# Residue replacements in a nanobody against a halobacterial response regulator

The target was a response regulator from Halobacteria: MSSGDLFVIDDNPGDIRFIEEAFSVSELSLTIHTVNTQDEALDLIHQRNEHEDTPRPDVALLDWRLSQTTGKEILDAAKSVTPPLPVVVMSSSKPQVQSENAPISWADQIIEKPTDPEMYVELLRPYLTAQ

The starting nanobody, numbered sequentially rather than by an antibody scheme, was: QVQLQESGGGLVQAGSSLRLACAATGSISGIGSMGWYRQAPGKQRGMVAIIFSSGRIYYADSVKGRFTISRDNAKNTVYLQMNSLKPEDTATYYCHAYIRIRSSYTIRGSKYWGQGTQVTVSS

Predicted structure:
Amino acid sequence: MSSGDLFVIDDNPGDIRFIEEAFSVSELSLTIHTVNTQDEALDLIHQRNEHEDTPRPDVALLDWRLSQTTGKEILDAAKSVTPPLPVVVMSSSKPQVQSENAPISWADQIIEKPTDPEMYVELLRPYLTAQ
Amino acid sequence: QVQLQESGGGLVQAGSSLRLACAATGSISGIGSMGWYRQAPGKQRGMVAIIFSSGRIYYADSVKGRFTISRDNAKNTVYLQMNSLKPEDTATYYCHAYIRIRSSYTIRGSKYWGQGTQVTVSS
């Protein structure tokens, strides 16, 4: 089995399906870990509760707007673990910096959600392939 | 384990049609997608057509308007109707399937390839 673990934090099932389909036709083998709440995302990042034995993901793909909140606390947590978890933030608009503690500029990339599935594969490939 | 069996290849003249079929058998937990790739000698394997469980279909630009992919879910079988064949369509055609397993927090899958069926289009 593969080579990569992708963490997707997005509460839209259509987005998750689109991402799965994009990778299903790529050369990459992948496990996609999905959560749709902030609490579950924090549990996965800190490997606690249901996620105690979940492998650390290679990269997180974070929808900045989650059910009327932003991904700020999730980004903070991802960058606070050792080593920091790479994060690509998705937004339909440019998020505003909300706090000095974890401004969105700490994300490894900030993108608009692609409409072309190949863009997900190309964008995430560097994080999902070893050396 | 999943096995993919292709059929329907052959030698035809340019302008002719062929219909490929690929049946999936074995331990099929859920088909995420099925489709066709092709590889001519000395070239990389390339996508021809994919049909997803969602109903979304993709075609390579070189075959749009000439090839049609379809499926029979009851038989776990995908078909490729290839019309107006050109010598450039000569290749080994491979069936591909993505079989997935979902759990509460994970989606993972395995990719399977058929052994390939030869299509040769003479001028």

All structures and changes in binding described here were computed, and none was checked by experiment.

## Round 1: Ile101Pro and Arg102Ser

Where Ile101Pro and Arg102Ser were made in CDR3, predicted affinity fell far below that of the starting design. Binder Arg102 had formed a salt bridge with target Glu20, while Ile101 had no lasting contact. The variant could not be placed reliably on the target. The lost charge, a loop constrained by proline, or both may have been responsible.

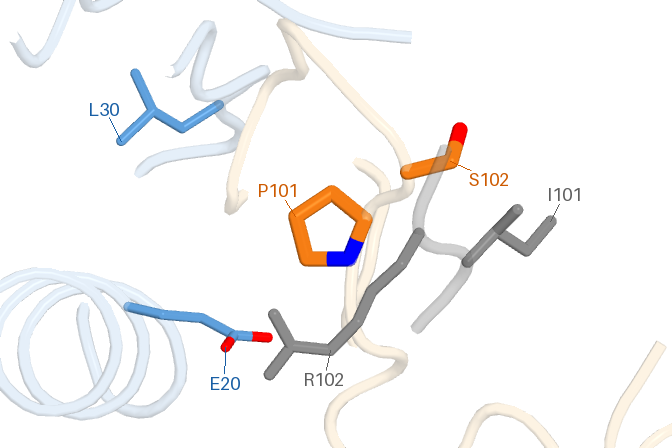
Ile101Pro and Arg102Ser are overlaid on the earlier pose, with old side chains in gray, new ones in orange, and target Glu20 and Leu30 in blue. Only one of the repeated predictions is pictured each time, with dashes for its possible hydrogen bonds; the description keeps to bonds found in a majority of the models.

## Round 2: Thr106Ser

When Thr106Ser was modeled in CDR3, the stability of the complex was essentially unaffected. Threonine had rested against target Thr31, whereas serine only grazed target Thr31, Ile32 and His33. The methyl group that distinguishes the two residues therefore seemed to contribute little, and the starting design was retained.

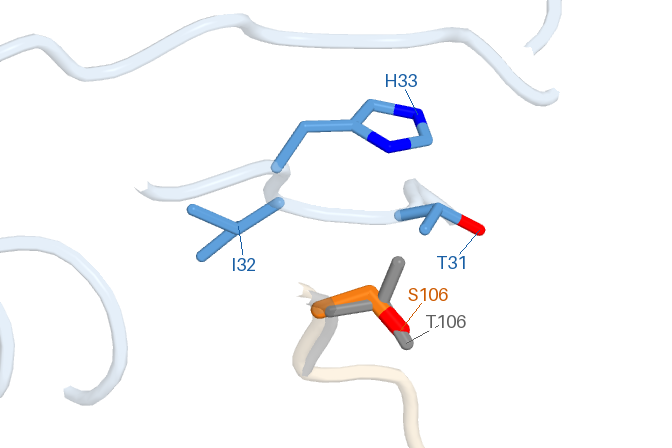
Thr106Ser is shown with target Thr31, Ile32 and His33.

## Round 3: Gly109Leu

The Gly109Leu variant was expected to bind far more weakly than the starting design. This CDR3 glycine had made no persistent contact, so no lost interaction explained why the variant lacked a dependable binding mode. Leucine may have been too bulky, or unsuited to a backbone conformation that glycine allowed.

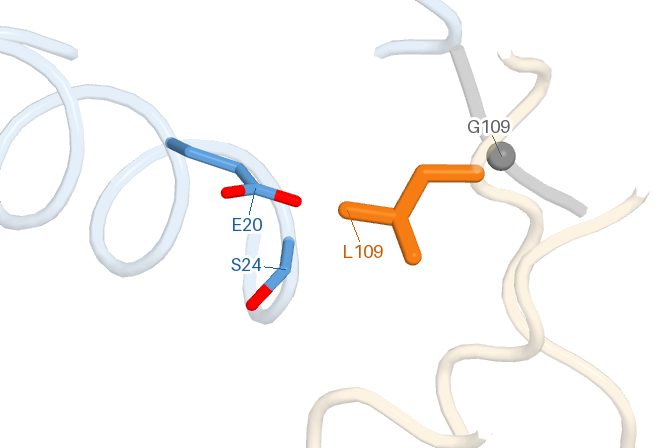
Gly109Leu is overlaid on the earlier pose, with target Glu20 and Ser24.

## Round 4: Ile107Tyr

With Ile107Tyr in CDR3, the binder's predicted affinity declined. Isoleucine had lain against target Glu20 while its backbone hydrogen-bonded to that of Ile32, in a target strand. The variant's position was uncertain. A branched aliphatic residue favors the extended conformation used in such pairing, and the larger aromatic ring may have fitted poorly.

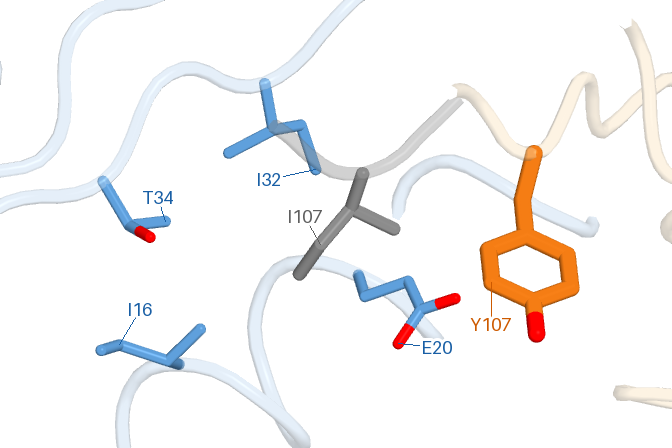
Ile107Tyr is overlaid on the earlier pose, with target Ile16, Glu20, Ile32 and Thr34.

## Round 5: Arg108Tyr and Lys111Leu

When Arg108Tyr and Lys111Leu were modeled in CDR3, the complex was strongly destabilized. Binder Arg108 had leaned on target Thr31. Binder Lys111 had touched target Ser24 and hydrogen-bonded to the backbone of target Phe23, Ser26 and Leu28, where a helix gives way to a loop. No trustworthy arrangement emerged for the variant. Lysine suits the exposed carbonyls at a helix end, and leucine's side chain cannot bond to them, which offered a plausible cause, although neither replacement was tested alone.

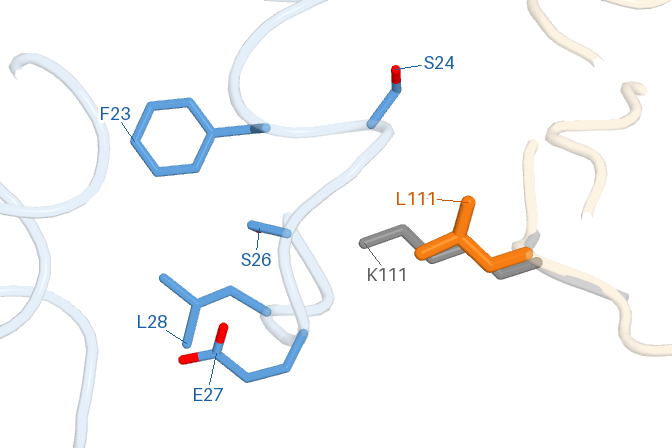
Lys111Leu is overlaid on the earlier pose, with target Phe23, Ser24, Ser26, Glu27 and Leu28.

## Round 6: Arg56Val and Ile107Gly

The variant carrying Arg56Val and Ile107Gly was expected to bind much more weakly than the starting design, still the best design so far. In CDR2, Arg56 had contacted target Phe18 and formed a salt bridge with target Glu21, while binder Ile107 had linked target Glu20 and Ile32. The variant had no well-defined placement. Removing a complementary charge and a packing side chain could each have contributed.

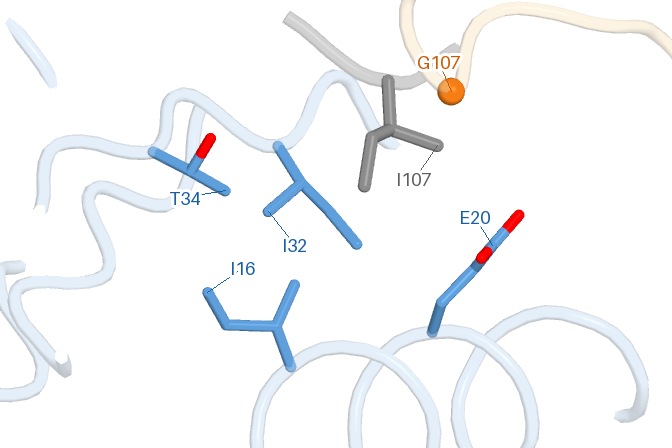
Ile107Gly is overlaid on the earlier pose, with target Ile16, Glu20, Ile32 and Thr34.

## Round 7: Gly30Ser and Ser104Arg

Where Gly30Ser in CDR1 and Ser104Arg in CDR3 were made, predicted affinity climbed, and the variant became the best design so far. Neither position touched the target consistently before or after, so the contacts did not explain the gain. Arginine may have complemented the acidic target at a distance, but its effect could not be separated from that of serine.

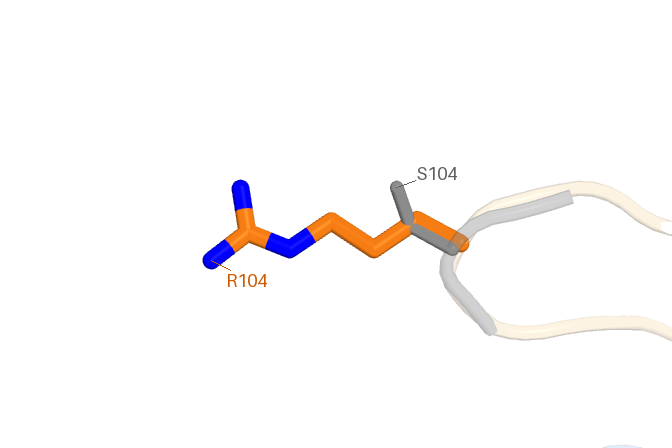
Ser104Arg is shown with no target residue near enough to be drawn.

## Round 8: Phe52Gly and Arg102Asn

When Phe52Gly and Arg102Asn were modeled on this new design, the complex was greatly destabilized. The CDR2 phenylalanine had covered Glu21 and Val25 on the target helix, whereas glycine merely brushed Glu21. Binder Asn102 lost the salt bridge to target Glu20. New packing by binder Arg56, Tyr58 and Arg100, against target Pro117, Val25 and Glu20 respectively, evidently failed to compensate. Loss of the aromatic surface was a likely cause, though it was not isolated.

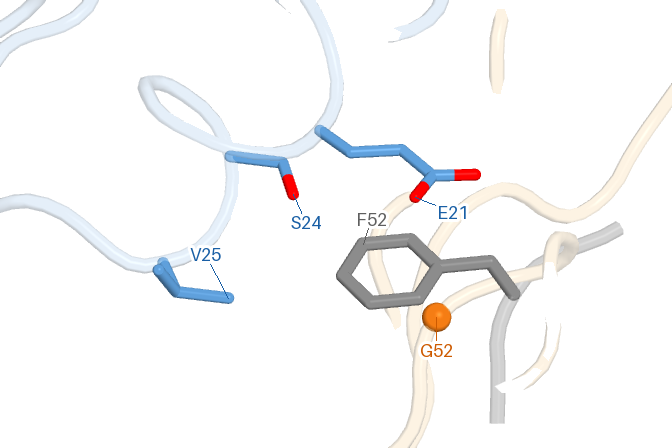
Phe52Gly is shown with target Glu21, Ser24 and Val25.

## Round 9: Tyr98Lys and Tyr105Asn

The variant with Tyr98Lys and Tyr105Asn in CDR3 was expected to bind far less tightly than the best design so far. Binder Tyr98 had rested on target Glu20 and Ser24. Binder Tyr105 had paired its backbone with target Thr34 and lain against target Glu50 and His51. The variant could not be positioned with confidence, perhaps because neither new side chain offered the broad packing face of a ring.

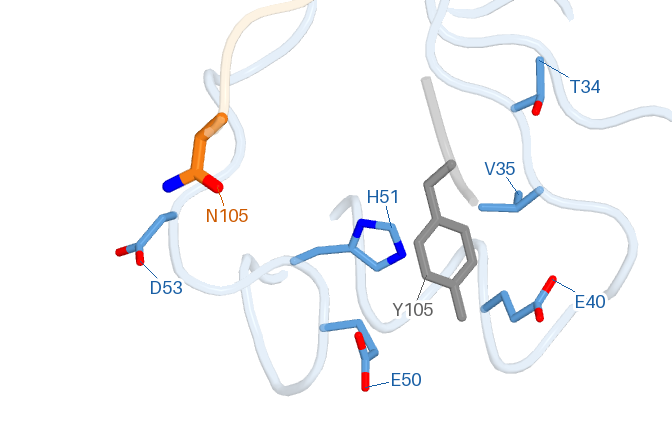
Tyr105Asn is overlaid on the earlier pose, with target residues including Thr34, Glu40, Glu50 and His51.

## Round 10: Tyr98Asn and Lys111His

With Tyr98Asn and Lys111His, predicted affinity dropped steeply. The old residues had both touched target Ser24, with tyrosine also reaching target Glu20 and lysine bonding to the backbone around the helix end. No reliable geometry was obtained for the variant. Histidine, shorter than lysine and mostly neutral, probably served those carbonyls poorly, while asparagine offered less surface than tyrosine.

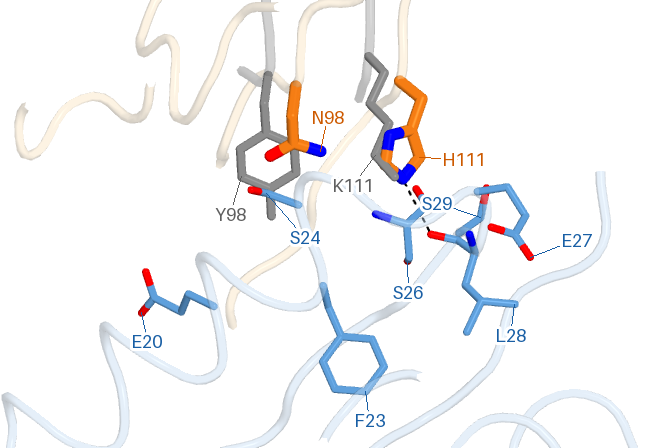
Tyr98Asn and Lys111His are shown with target residues including Glu20, Phe23, Ser24, Ser26 and Leu28.

## Round 11: Tyr98Phe and Tyr105Asn

When Tyr98Phe and Tyr105Asn were modeled, the complex was destabilized. Binder Phe98 still met target Glu20 but exchanged target Ser24 for Ile32. Binder Asn105 touched target Glu40 and hydrogen-bonded to Glu50, but gave up His51 and the backbone bond with Thr34. The nanobody shifted, so that its Ile107 paired with target Thr34 and left Glu20, and its Ser54 lost a hydrogen bond to target Glu21. The penalty was smaller than in round 9, which shared Tyr105Asn, suggesting that position 98 preferred a ring to lysine.

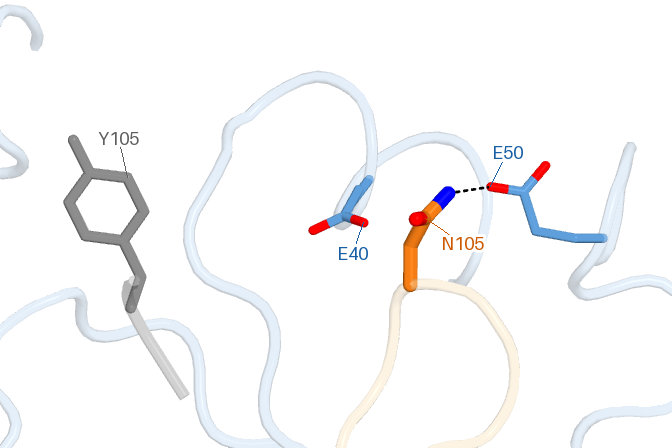
Tyr105Asn is shown with target Glu40 and Glu50, the old binder overlaid on the new pose.

## Round 12: Ile101Ser

The Ile101Ser variant was expected to bind about as tightly as the best design so far, and was not adopted. Neither residue engaged the target steadily, although binder Thr106 lost its contact with target Thr31. This tolerance suggested that the loss in round 1 arose from proline itself or from Arg102Ser, rather than from removing isoleucine.

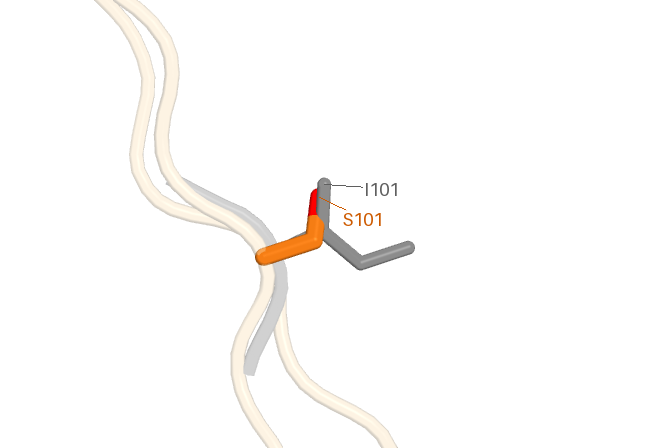
Ile101Ser is shown with no target residue close enough to appear.

## Round 13: Ile99Val and Arg102Glu

Where Ile99Val and Arg102Glu were made in CDR3, predicted affinity rose, and both were carried forward. Position 99 had no persistent contact in either form. The charge reversal at 102 exchanged a salt bridge with target Glu20 for one with target Arg17, a helical turn away. Binder Tyr98 gained a hydrogen bond to target Glu20, and binder Arg100 settled against target Arg17 and Glu20. Because Arg100 already paired with Glu20, an acid at 102 may have matched the helix's mixed charges better, although valine could also have contributed.

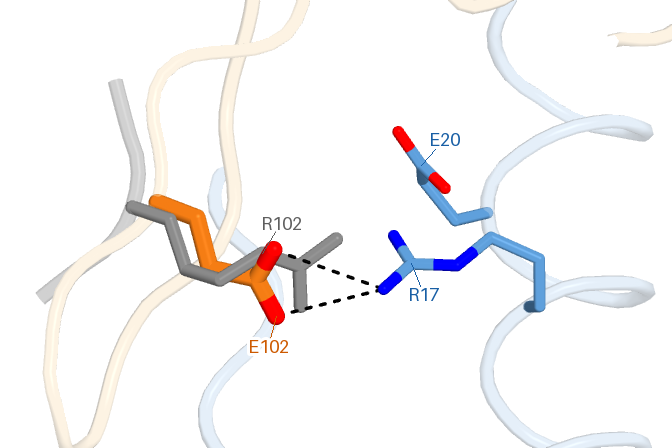
Arg102Glu is shown with target Arg17 and Glu20.

## Round 14: Tyr58Ile

When Tyr58Ile was modeled in CDR2, the complex was stabilized, and the replacement was kept. Tyrosine had rested against target Pro117, whereas isoleucine made no lasting contact, and binder Arg56 also ceased to touch target Phe18. These losses did not explain the improvement. Isoleucine may have favored the local strand conformation of the nanobody.

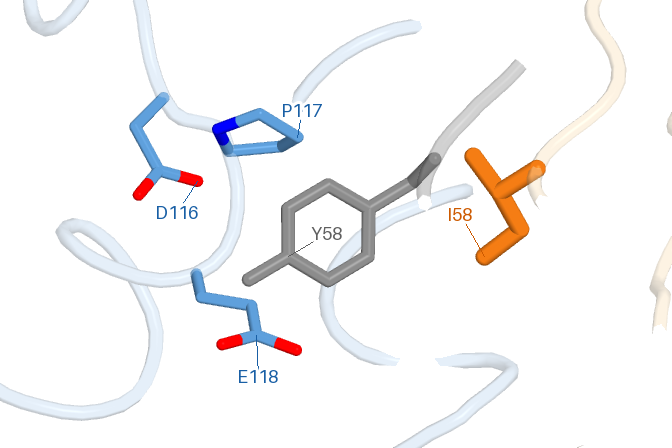
Tyr58Ile is shown with target Asp116, Pro117 and Glu118.

## Round 15: Ile107Gly

The Ile107Gly variant was expected to bind far more weakly than the best design so far. Glycine lost the packing against target Glu20, and its backbone bonded to target Thr34 instead of Ile32. The nanobody moved, gaining contacts such as that of its Arg108 with target His33, but breaking the bonds from its Ser54 to target Glu21 and its Arg104 to target Glu40. The latter was a salt bridge not yet seen in round 7. Together with round 4, this suggested that isoleucine's size and shape held the strand pairing in register.

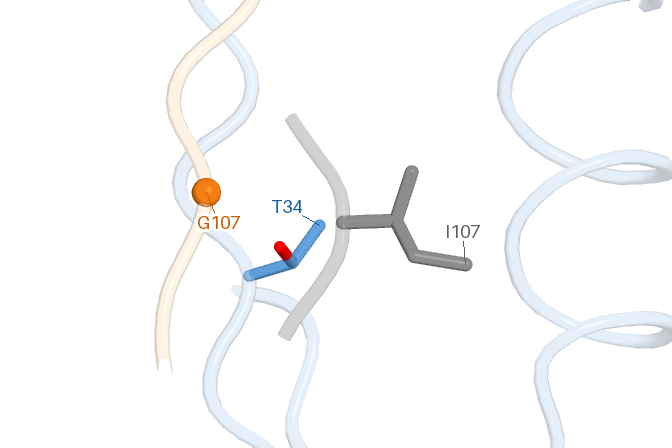
Ile107Gly is shown with target Thr34, the old binder overlaid on the new pose.

## Round 16: Glu102Arg and Arg104Ser

With Glu102Arg and Arg104Ser, which restored the starting residues, predicted affinity fell. The salt bridges to target Arg17 and Glu40 disappeared, as binder Arg102 only skimmed target Glu20 and binder Ser104 found no steady partner. Since binder Ser30 and Val99 remained, the result supported a role for Glu102 and Arg104 as a pair, without dividing the credit between them.

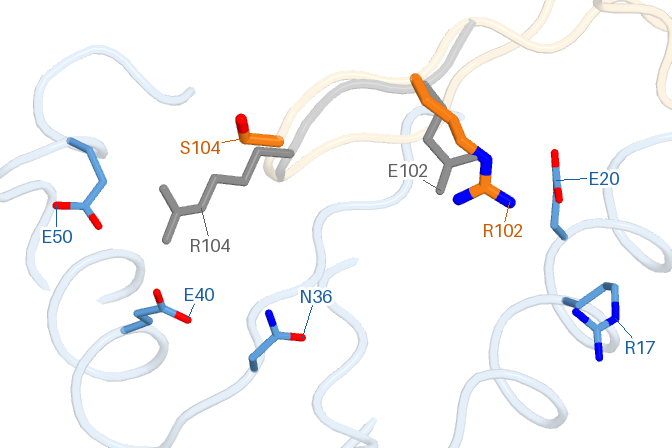
Glu102Arg and Arg104Ser are shown with target Arg17, Glu20, Asn36, Glu40 and Glu50.

## Round 17: Tyr105Val

When Tyr105Val was modeled, the complex was destabilized, and tyrosine was retained. Valine preserved the backbone bond with target Thr34 and the contact with target His51. It lost the packing and hydrogen bonds that tyrosine by then made with target Glu40 and Glu50, which suggested that the ring's reach and hydroxyl mattered beyond backbone pairing.

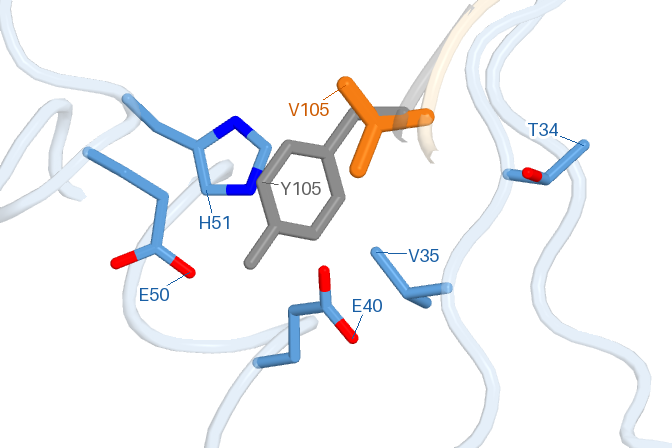
Tyr105Val is shown with target Thr34, Val35, Glu40, Glu50 and His51.

## The resulting design and the target's preferences

The best design overall came from round 14 and carried Gly30Ser, Tyr58Ile, Ile99Val, Arg102Glu and Ser104Arg. It was predicted to bind far better than the starting nanobody, with a confidently modeled interface.

Its sequence was: QVQLQESGGGLVQAGSSLRLACAATGSISSIGSMGWYRQAPGKQRGMVAIIFSSGRIIYADSVKGRFTISRDNAKNTVYLQMNSLKPEDTATYYCHAYVRIESRYTIRGSKYWGQGTQVTVSS

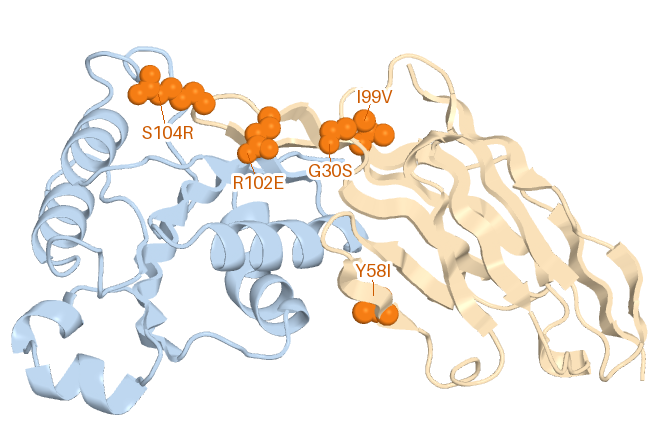
The final complex is shown with the target in pale blue, the binder in pale orange, and side chains differing from the start as orange spheres.

The predictions favored a CDR3 that paired its backbone with target Ile32 and Thr34, with isoleucine at binder position 107 against target Glu20 and tyrosine at 105 reaching target Glu40 and Glu50. They also favored locally matched charges, with binder Arg100, Glu102 and Arg104 facing target Glu20, Arg17 and Glu40 respectively. Along the target helix, the preferred binder had aromatic residues at 52 and 98, Ser54 and Arg56 as polar partners for target Glu21, and Lys111 at the helix end. Support for these charges and helix contacts came only from paired replacements or the modeled structure.

Binder positions 101 and 106 tolerated serine, and 58 did better with isoleucine than with tyrosine. The predictions argued against glycine or tyrosine at 107, leucine in place of Gly109, and a short side chain at 105. Less directly, they disfavored removing the rings at 52 and 98, replacing Lys111, or combining proline at 101 with loss of the charge at 102.